Side-chain changes in a nanobody directed at bacterial thioredoxin

A tryptophan immediately before the redox-active Cys-Gly-Pro-Cys motif was the most distinctive residue of the site studied on this bacterial thioredoxin. Structures and the direction of every shift in binding came from computation, and none was checked by experiment.

Target sequence: MPASDTPLDVNATDFDDIIQQASVPVLVDFWASWCGPCQAAAPEVAKLAKSNAGKALVLKVNTEQQQALAARYGVRSIPFFAVFKNGQIHWQQAGLMSAAQLNQALHS

Starting nanobody sequence: QLQLVESGGGLVQAGGSLRLSCTASGSTYDAGWFRQGPGKEREFVAYIYWDGSSTYYADSVKGRFTISRDNAKNTLYLQMNSLKSEDTAVYYCAAPTPSNIFKAVWGKGTRVTVSS

A model of the two together, with the target as the first chain:
Amino acid sequence: MPASDTPLDVNATDFDDIIQQASVPVLVDFWASWCGPCQAAAPEVAKLAKSNAGKALVLKVNTEQQQALAARYGVRSIPFFAVFKNGQIHWQQAGLMSAAQLNQALHS
Amino acid sequence: QLQLVESGGGLVQAGGSLRLSCTASGSTYDAGWFRQGPGKEREFVAYIYWDGSSTYYADSVKGRFTISRDNAKNTLYLQMNSLKSEDTAVYYCAAPTPSNIFKAVWGKGTRVTVSS
Repeated sequence: MPASDTPLDVNATDFDDIIQQASVPVLVDFWASWCGPCQAAAPEVAKLAKSNAGKALVLKVNTEQQQALAARYGVRSIPFFAVFKNGQIHWQQAGLMSAAQLNQALHS
Repeated sequence: QLQLVESGGGLVQAGGSLRLSCTASGSTYDAGWFRQGPGKEREFVAYIYWDGSSTYYADSVKGRFTISRDNAKNTLYLQMNSLKSEDTAVYYCAAPTPSNIFKAVWGKGTRVTVSS
């Protein structure tokens, strides 16, 4: 599983593969292009990915294109963030968040 | 089916103001304003949460534009002050589909032309 210093845009298949096989925590940003707060979150998510390169993975799921995946996790408001550890959801929250808040969730 | 209708566009001189309205056929959740200038892709302008508690703006309009809503009237507003020629565009409102919050419903747009 390659470490990355940038967020990875994923489809449902890649999402499932990464969550199942990752040996590090995975933060997921569920977003949509029409969502203004999601655009404000993008630079914070990028900071998170850069500061956690090799220590965590950061994924982006475009909910306009991955509606079934978003529905599977009960996403009802965006941006929505979830942290997975060992293939299971560990933490989740809707709403705009800073890189520091997301980093705290990754380490919780 | 949720329908959105924008109004309030027109011709205005640079430095002037306009107020756009977007009337929805029913209740909406979060909502926003977008615009598309000549030969450009549609871009985000402003966003407001369903309860009016939080707003967010594109950098190009911060301090000049204000988004607001009146949920009793199912209406979204965009107050545009200190208009510039770069603000010339068709302005669209958008809101999530009530049955599928991941898909947006778009209005047909209202044209704003800012003359120098």

Residues were numbered sequentially along each chain, without an antibody numbering scheme. Each mutant was made from, and compared with, the best design so far, called the reference.

1. Phe102→Val changed a residue in the binder's third hypervariable loop (CDR3) that lay against target Thr63, Gln67, Ala70 and Val75 and made a backbone hydrogen bond to Trp34. Predicted affinity decreased. The mutant could not be placed reliably, but valine was probably too short to span that patch.

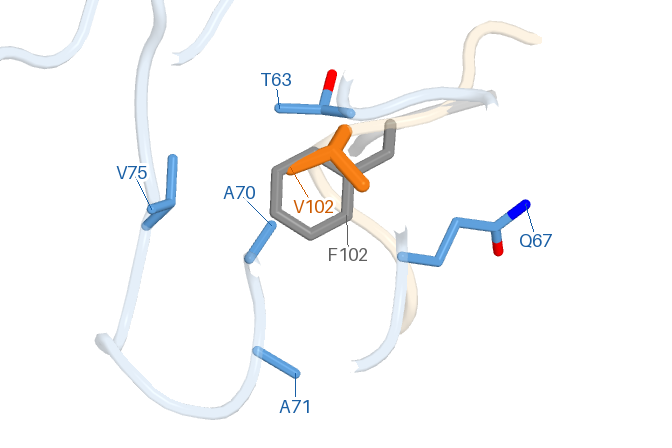
Phe102→Val, with the old side chain gray, the new one orange, and target Thr63, Gln67, Ala70, Ala71 and Val75 blue. In every panel, a dashed line is a polar contact in that particular model; the text goes by what most predictions agree on, which may be fewer bonds.

2. Ala104→Asp put a carboxylate where a CDR3 methyl group had touched target Trp34. By the model, this mutant was less likely to bind. No dependable arrangement emerged, although burying a charge against the indole ring would plausibly be costly.

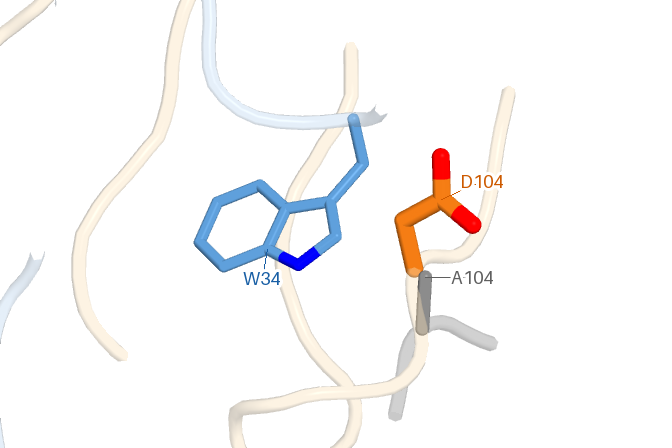
Ala104→Asp beside target Trp34.

3. Ala104→Pro replaced the same neighbour of target Trp34 with a rigid ring. Computed binding went up, and the mutant became the reference. Proline kept that contact, while binder Tyr29 met target Arg76, binder Asp30 hydrogen-bonded to target Ser77, and binder Phe44 reached target Pro37. A stiffer loop may have seated the whole nanobody better.

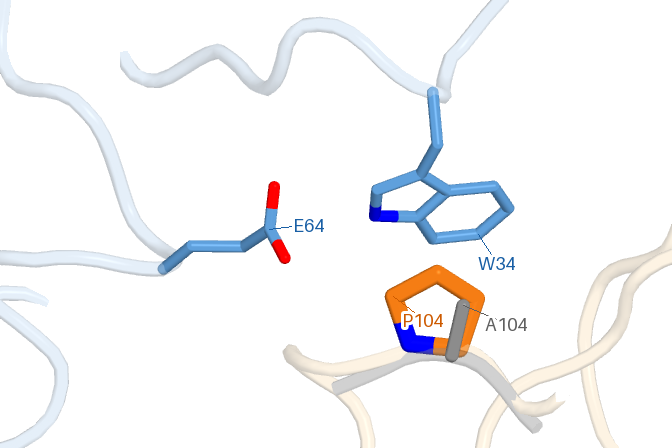
Ala104→Pro with target Trp34 and Glu64.

4. Tyr29→Leu removed a ring in the binder's first hypervariable loop that rested on target Arg76. Predicted affinity was lower. The modelled complex was too uncertain to show why; the branched side chain may have fitted poorly.

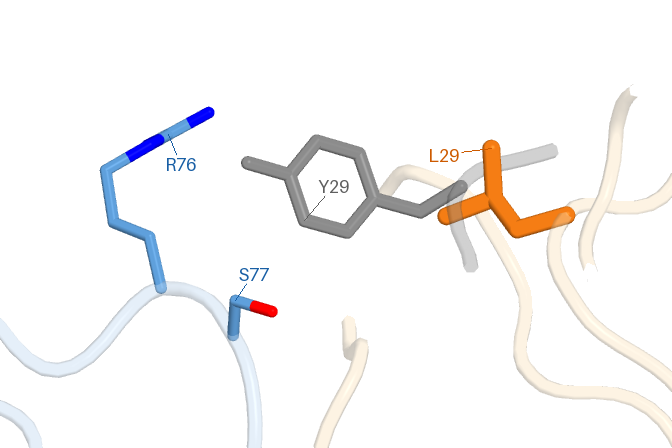
Tyr29→Leu near target Arg76 and Ser77.

5. Pro96→Ala altered another contact with target Trp34, near the start of CDR3. Predicted affinity increased, and the change was carried forward. Alanine still touched the indole, and binder Phe44 lost target Pro37, so the contacts did not explain the gain. A smaller residue perhaps accommodated the tryptophan more easily.

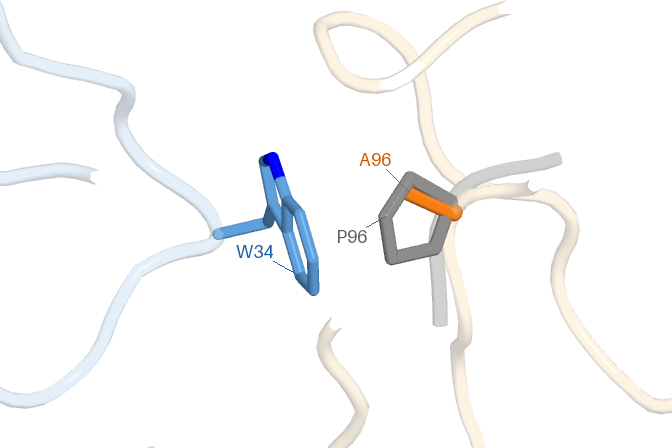
Pro96→Ala beside target Trp34.

6. Pro104→Tyr exchanged the compact ring against target Trp34 for a large aromatic one. The mutant scored far below the reference. Tyrosine also contacted Trp34, so the likelier causes were its bulk or the loss of proline's backbone restraint.

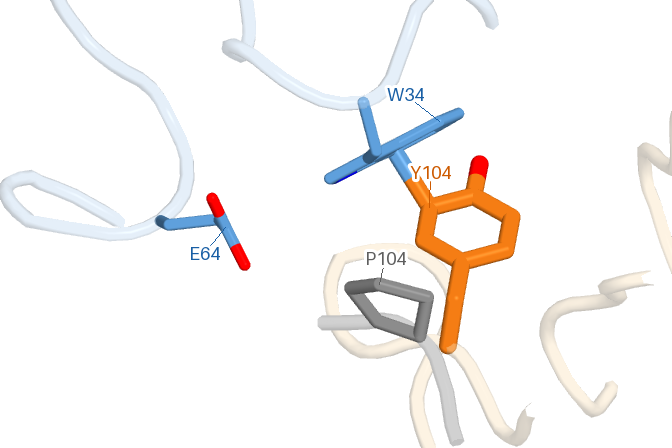
Pro104→Tyr with target Trp34 and Glu64.

7. Tyr47→Trp + Ile101→His changed a framework residue covering target Trp34, Cys35 and Pro37, and a CDR3 residue touching target Arg76. Predicted affinity was much higher, and both changes entered the reference. Each new residue kept those partners. Binder Asp30 and Ala94 settled against target Ser77 and Trp34, respectively, while binder Tyr29 lost a hydrogen bond to the Arg76 backbone. A broader ring may have covered the motif better, but this mutant alone could not apportion the gain.

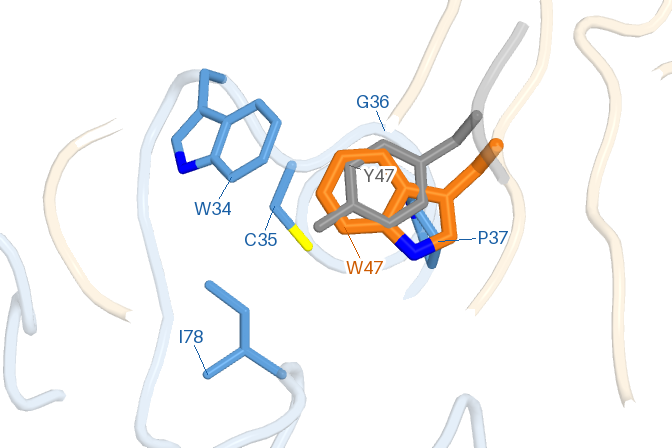
Tyr47→Trp with target Trp34, Cys35, Gly36, Pro37 and Ile78.

8. Trp47→Tyr reverted the residue over target Trp34, Cys35 and Pro37 while retaining binder His101. Computed binding went down. Tyrosine reached the same residues, but binder Tyr49 no longer lay against target Ser77, nor binder Ala94 against Trp34. This isolated a contribution from Trp47, which possibly helped to position its neighbours.

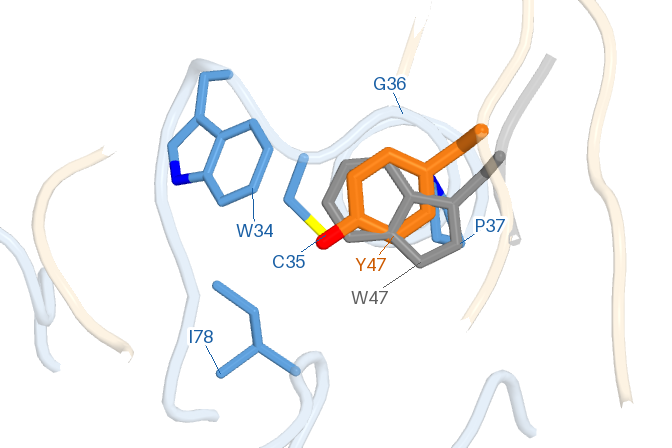
Trp47→Tyr with target Trp34, Cys35, Gly36, Pro37 and Ile78.

9. Asp30→Asn + Trp47→Tyr combined that reversion with neutralizing the binder's hydrogen-bond partner for target Ser77. Predicted affinity decreased sharply. Asn30 kept the bond but lost close packing, Tyr47 kept its partners, and binder Phe102 gained a backbone bond to target Trp34. Binder Tyr49 lost its bond to the target Ile78 backbone, and binder Tyr56 left target Gly36 and Ala40. Since the loss exceeded that from the reversion alone, the carboxylate probably mattered, perhaps through attraction to nearby target Arg76.

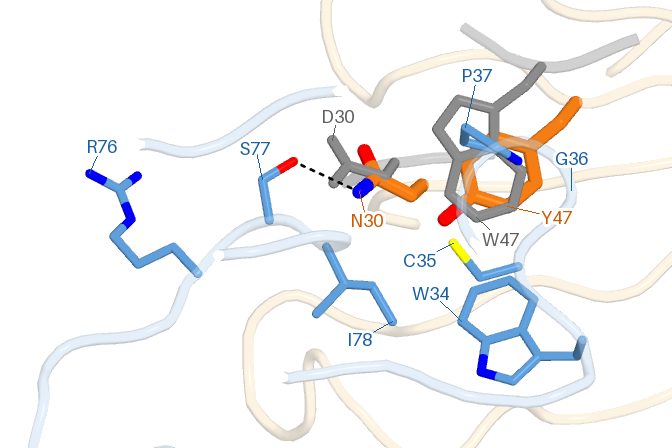
Asp30→Asn + Trp47→Tyr with target Trp34 to Pro37 and Arg76 to Ile78.

10. Tyr29→Met replaced a ring that both touched and hydrogen-bonded to target Arg76. Predicted affinity was essentially unchanged, and tyrosine was retained. Methionine made no lasting target contact, suggesting that those interactions were dispensable here and that the earlier leucine result reflected its shape or the different reference.

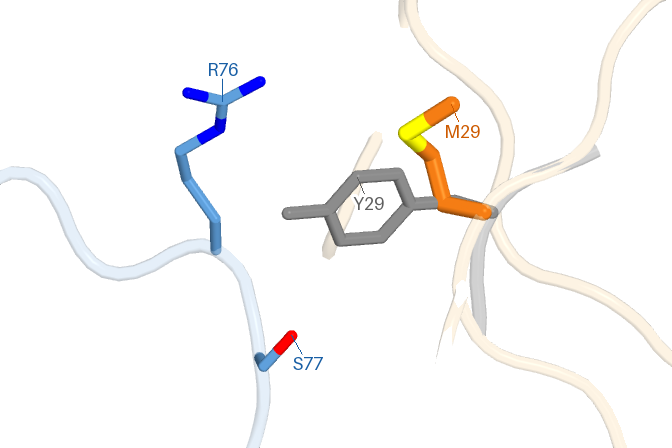
Tyr29→Met near target Arg76 and Ser77.

11. Tyr56→Leu + Asn100→Thr altered a binder ring spread over target Gly36, Pro37, Ala40 and Leu96, and a CDR3 residue that grazed target Gln67. The pair scored far below the reference. Leu56 reached only Pro37 and Leu96, and Thr100 had no stable partner. Hydrogen bonds to the target backbone rearranged, and binder His101 and Phe102 lost target Arg76 and Ala71, respectively. Reduced coverage of the target helix was a plausible cause, though neither change was tested alone.

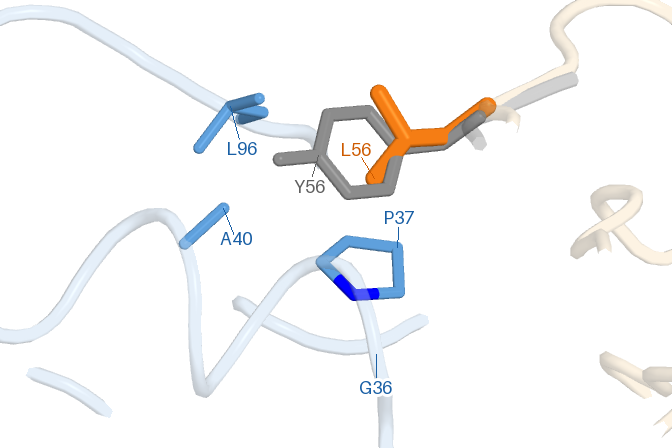
Tyr56→Leu with target Gly36, Pro37, Ala40 and Leu96.

12. Trp47→Leu + Tyr49→Met removed the indole over target Trp34, Cys35 and Pro37, and the phenol that met target Ser77 and bonded to the Ile78 backbone. By the model, the mutant was far less likely to bind. Leu47 lost Cys35, Met49 only brushed Ser77, and binder Tyr56 and Ala94 also lost contacts. Flat rings and the hydroxyl probably suited this surface better, although the effects were not separated.

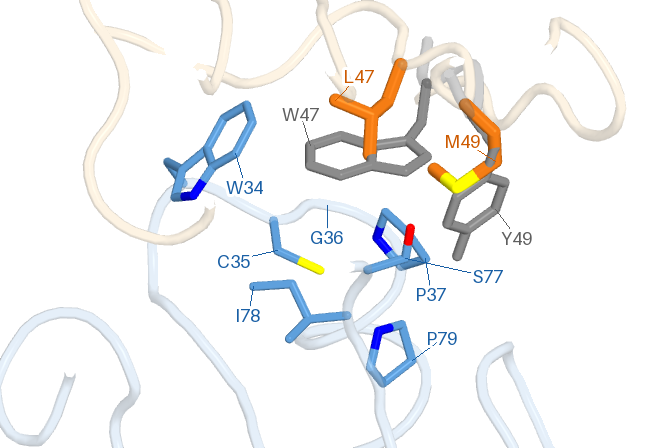
Trp47→Leu + Tyr49→Met with target Trp34 to Pro37 and Ser77 to Pro79.

13. Asp30→Asn + His101→Ile changed the binder's partners for Ser77 and Arg76, respectively, in a target loop. Predicted affinity was lower. Ile101 still lay against Arg76, but Asn30 lost its hydrogen bond and binder Tyr49 drew away from Ser77. This was consistent with a preference for aspartate, while leaving the value of histidine unresolved.

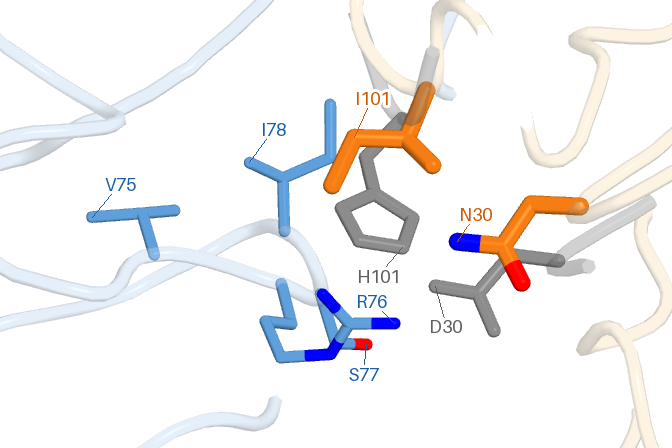
Asp30→Asn + His101→Ile with target Val75, Arg76, Ser77 and Ile78.

14. Ala96→Phe enlarged the small CDR3 side chain adjoining target Trp34. Computed binding went down steeply, even though phenylalanine touched both Trp34 and target Ile78. Together with alanine's advantage over proline, this suggested that there was little room at this position.

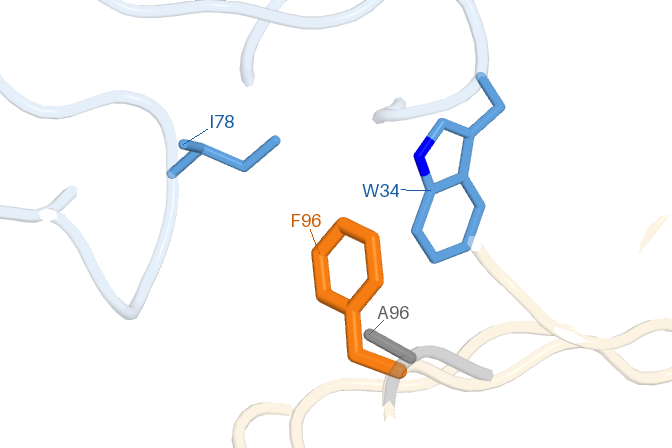
Ala96→Phe with target Trp34 and Ile78.

15. Pro104→Tyr revisited the proline against target Trp34, now in a binder carrying Trp47 and His101. Predicted affinity was again much lower. Tyrosine touched target Ala32, Trp34 and Glu64 and hydrogen-bonded to Trp34, but binder Ala94 lost that tryptophan. The added contacts apparently could not offset crowding or a looser loop.

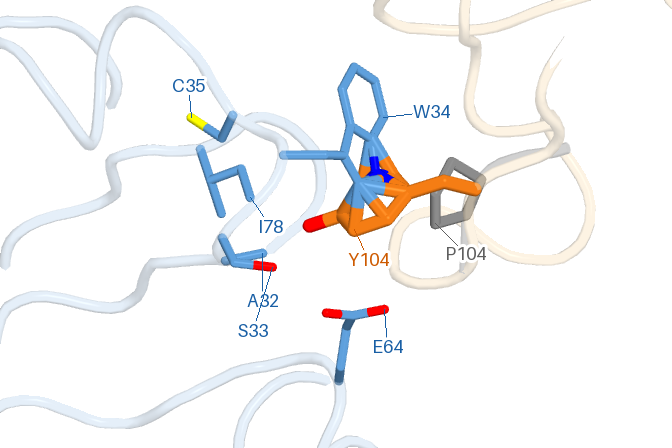
Pro104→Tyr with target Ala32 to Cys35, Glu64 and Ile78.

16. Lys103→Ala shortened a CDR3 side chain with no persistent target contact. The mutant scored about level with the reference and was not adopted. Alanine only skimmed target Glu64 and Gln67, so the lysine's length and charge seemed to contribute little.

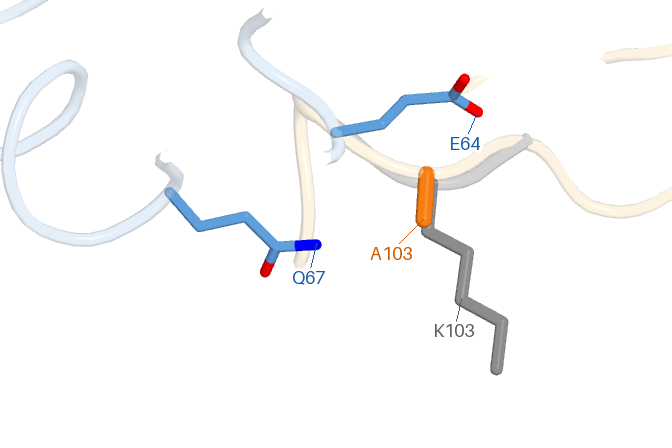
Lys103→Ala near target Glu64 and Gln67.

17. Asp30→His + Tyr56→Glu replaced the binder's hydrogen-bond partner for target Ser77 and its ring over target Gly36, Pro37, Ala40 and Leu96. Predicted affinity decreased greatly. His30 preserved the bond, but Glu56 retained only Pro37, and binder Tyr49 and Ala94 lost their contacts with target Ser77, Ile78 and Trp34. A carboxylate probably suited the nonpolar patch poorly, although either change could have contributed.

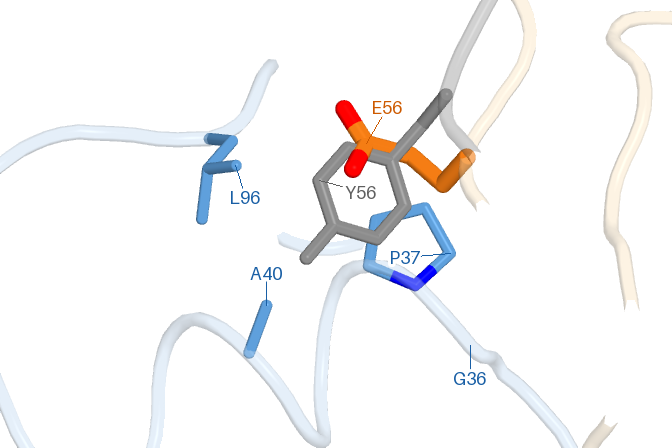
Tyr56→Glu with target Gly36, Pro37, Ala40 and Leu96.

18. Ala95→Gly removed the methyl group from a residue at the base of CDR3 that scarcely reached target Trp34. Computed binding stayed about the same, and the reference stood. Glycine's contact was equally marginal, implying that the methyl group did little at the interface.

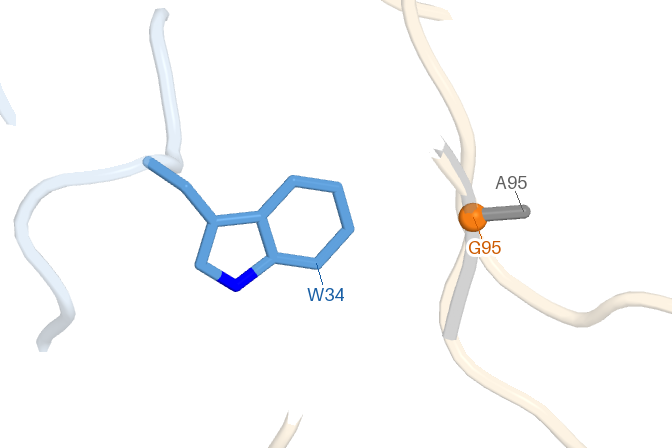
Ala95→Gly beside target Trp34.

The best design overall was mutant 7, which carried Tyr47→Trp + Pro96→Ala + Ile101→His + Ala104→Pro. Its predicted affinity was far higher than that of the starting nanobody, and its interface was modelled with confidence.

Final nanobody sequence: QLQLVESGGGLVQAGGSLRLSCTASGSTYDAGWFRQGPGKEREFVAWIYWDGSSTYYADSVKGRFTISRDNAKNTLYLQMNSLKSEDTAVYYCAAATPSNHFKPVWGKGTRVTVSS

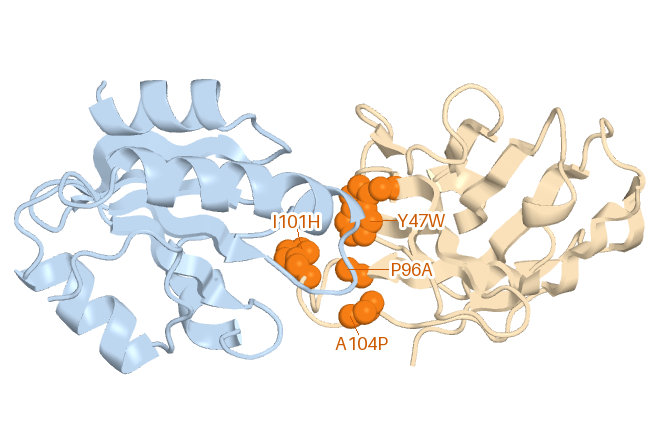
The final complex, with the target pale blue, the binder pale orange, and side chains that differ from the start as orange spheres.

Taken together, the predictions favored a binder that enclosed target Trp34 with aromatic framework residues, Phe34 and Trp47, and compact nonpolar ones, Ala94, Ala96 and Pro104. Single changes supported the choices at binder positions 47, 96 and 104, as well as Phe102 over the target patch from Thr63 to Val75; binder Phe34 and Ala94 were never varied. Paired changes pointed, less directly, to binder Tyr56 on the nonpolar surface around target Pro37, and to binder Asp30 and Tyr49 as hydrogen-bond partners for target Ser77 and the Ile78 backbone. Binder His101 lay against target Arg76, but its own benefit was not established.

The binder tolerated methionine at 29, glycine at 95 and alanine at 103. The predictions disfavored large rings at 96 or 104, a negative charge at 104, leucine at 29, and mutants that gave up the aromatic residues at 47, 49, 56 or 102. Around the target tryptophan, a close fit appeared to count for more than added contacts.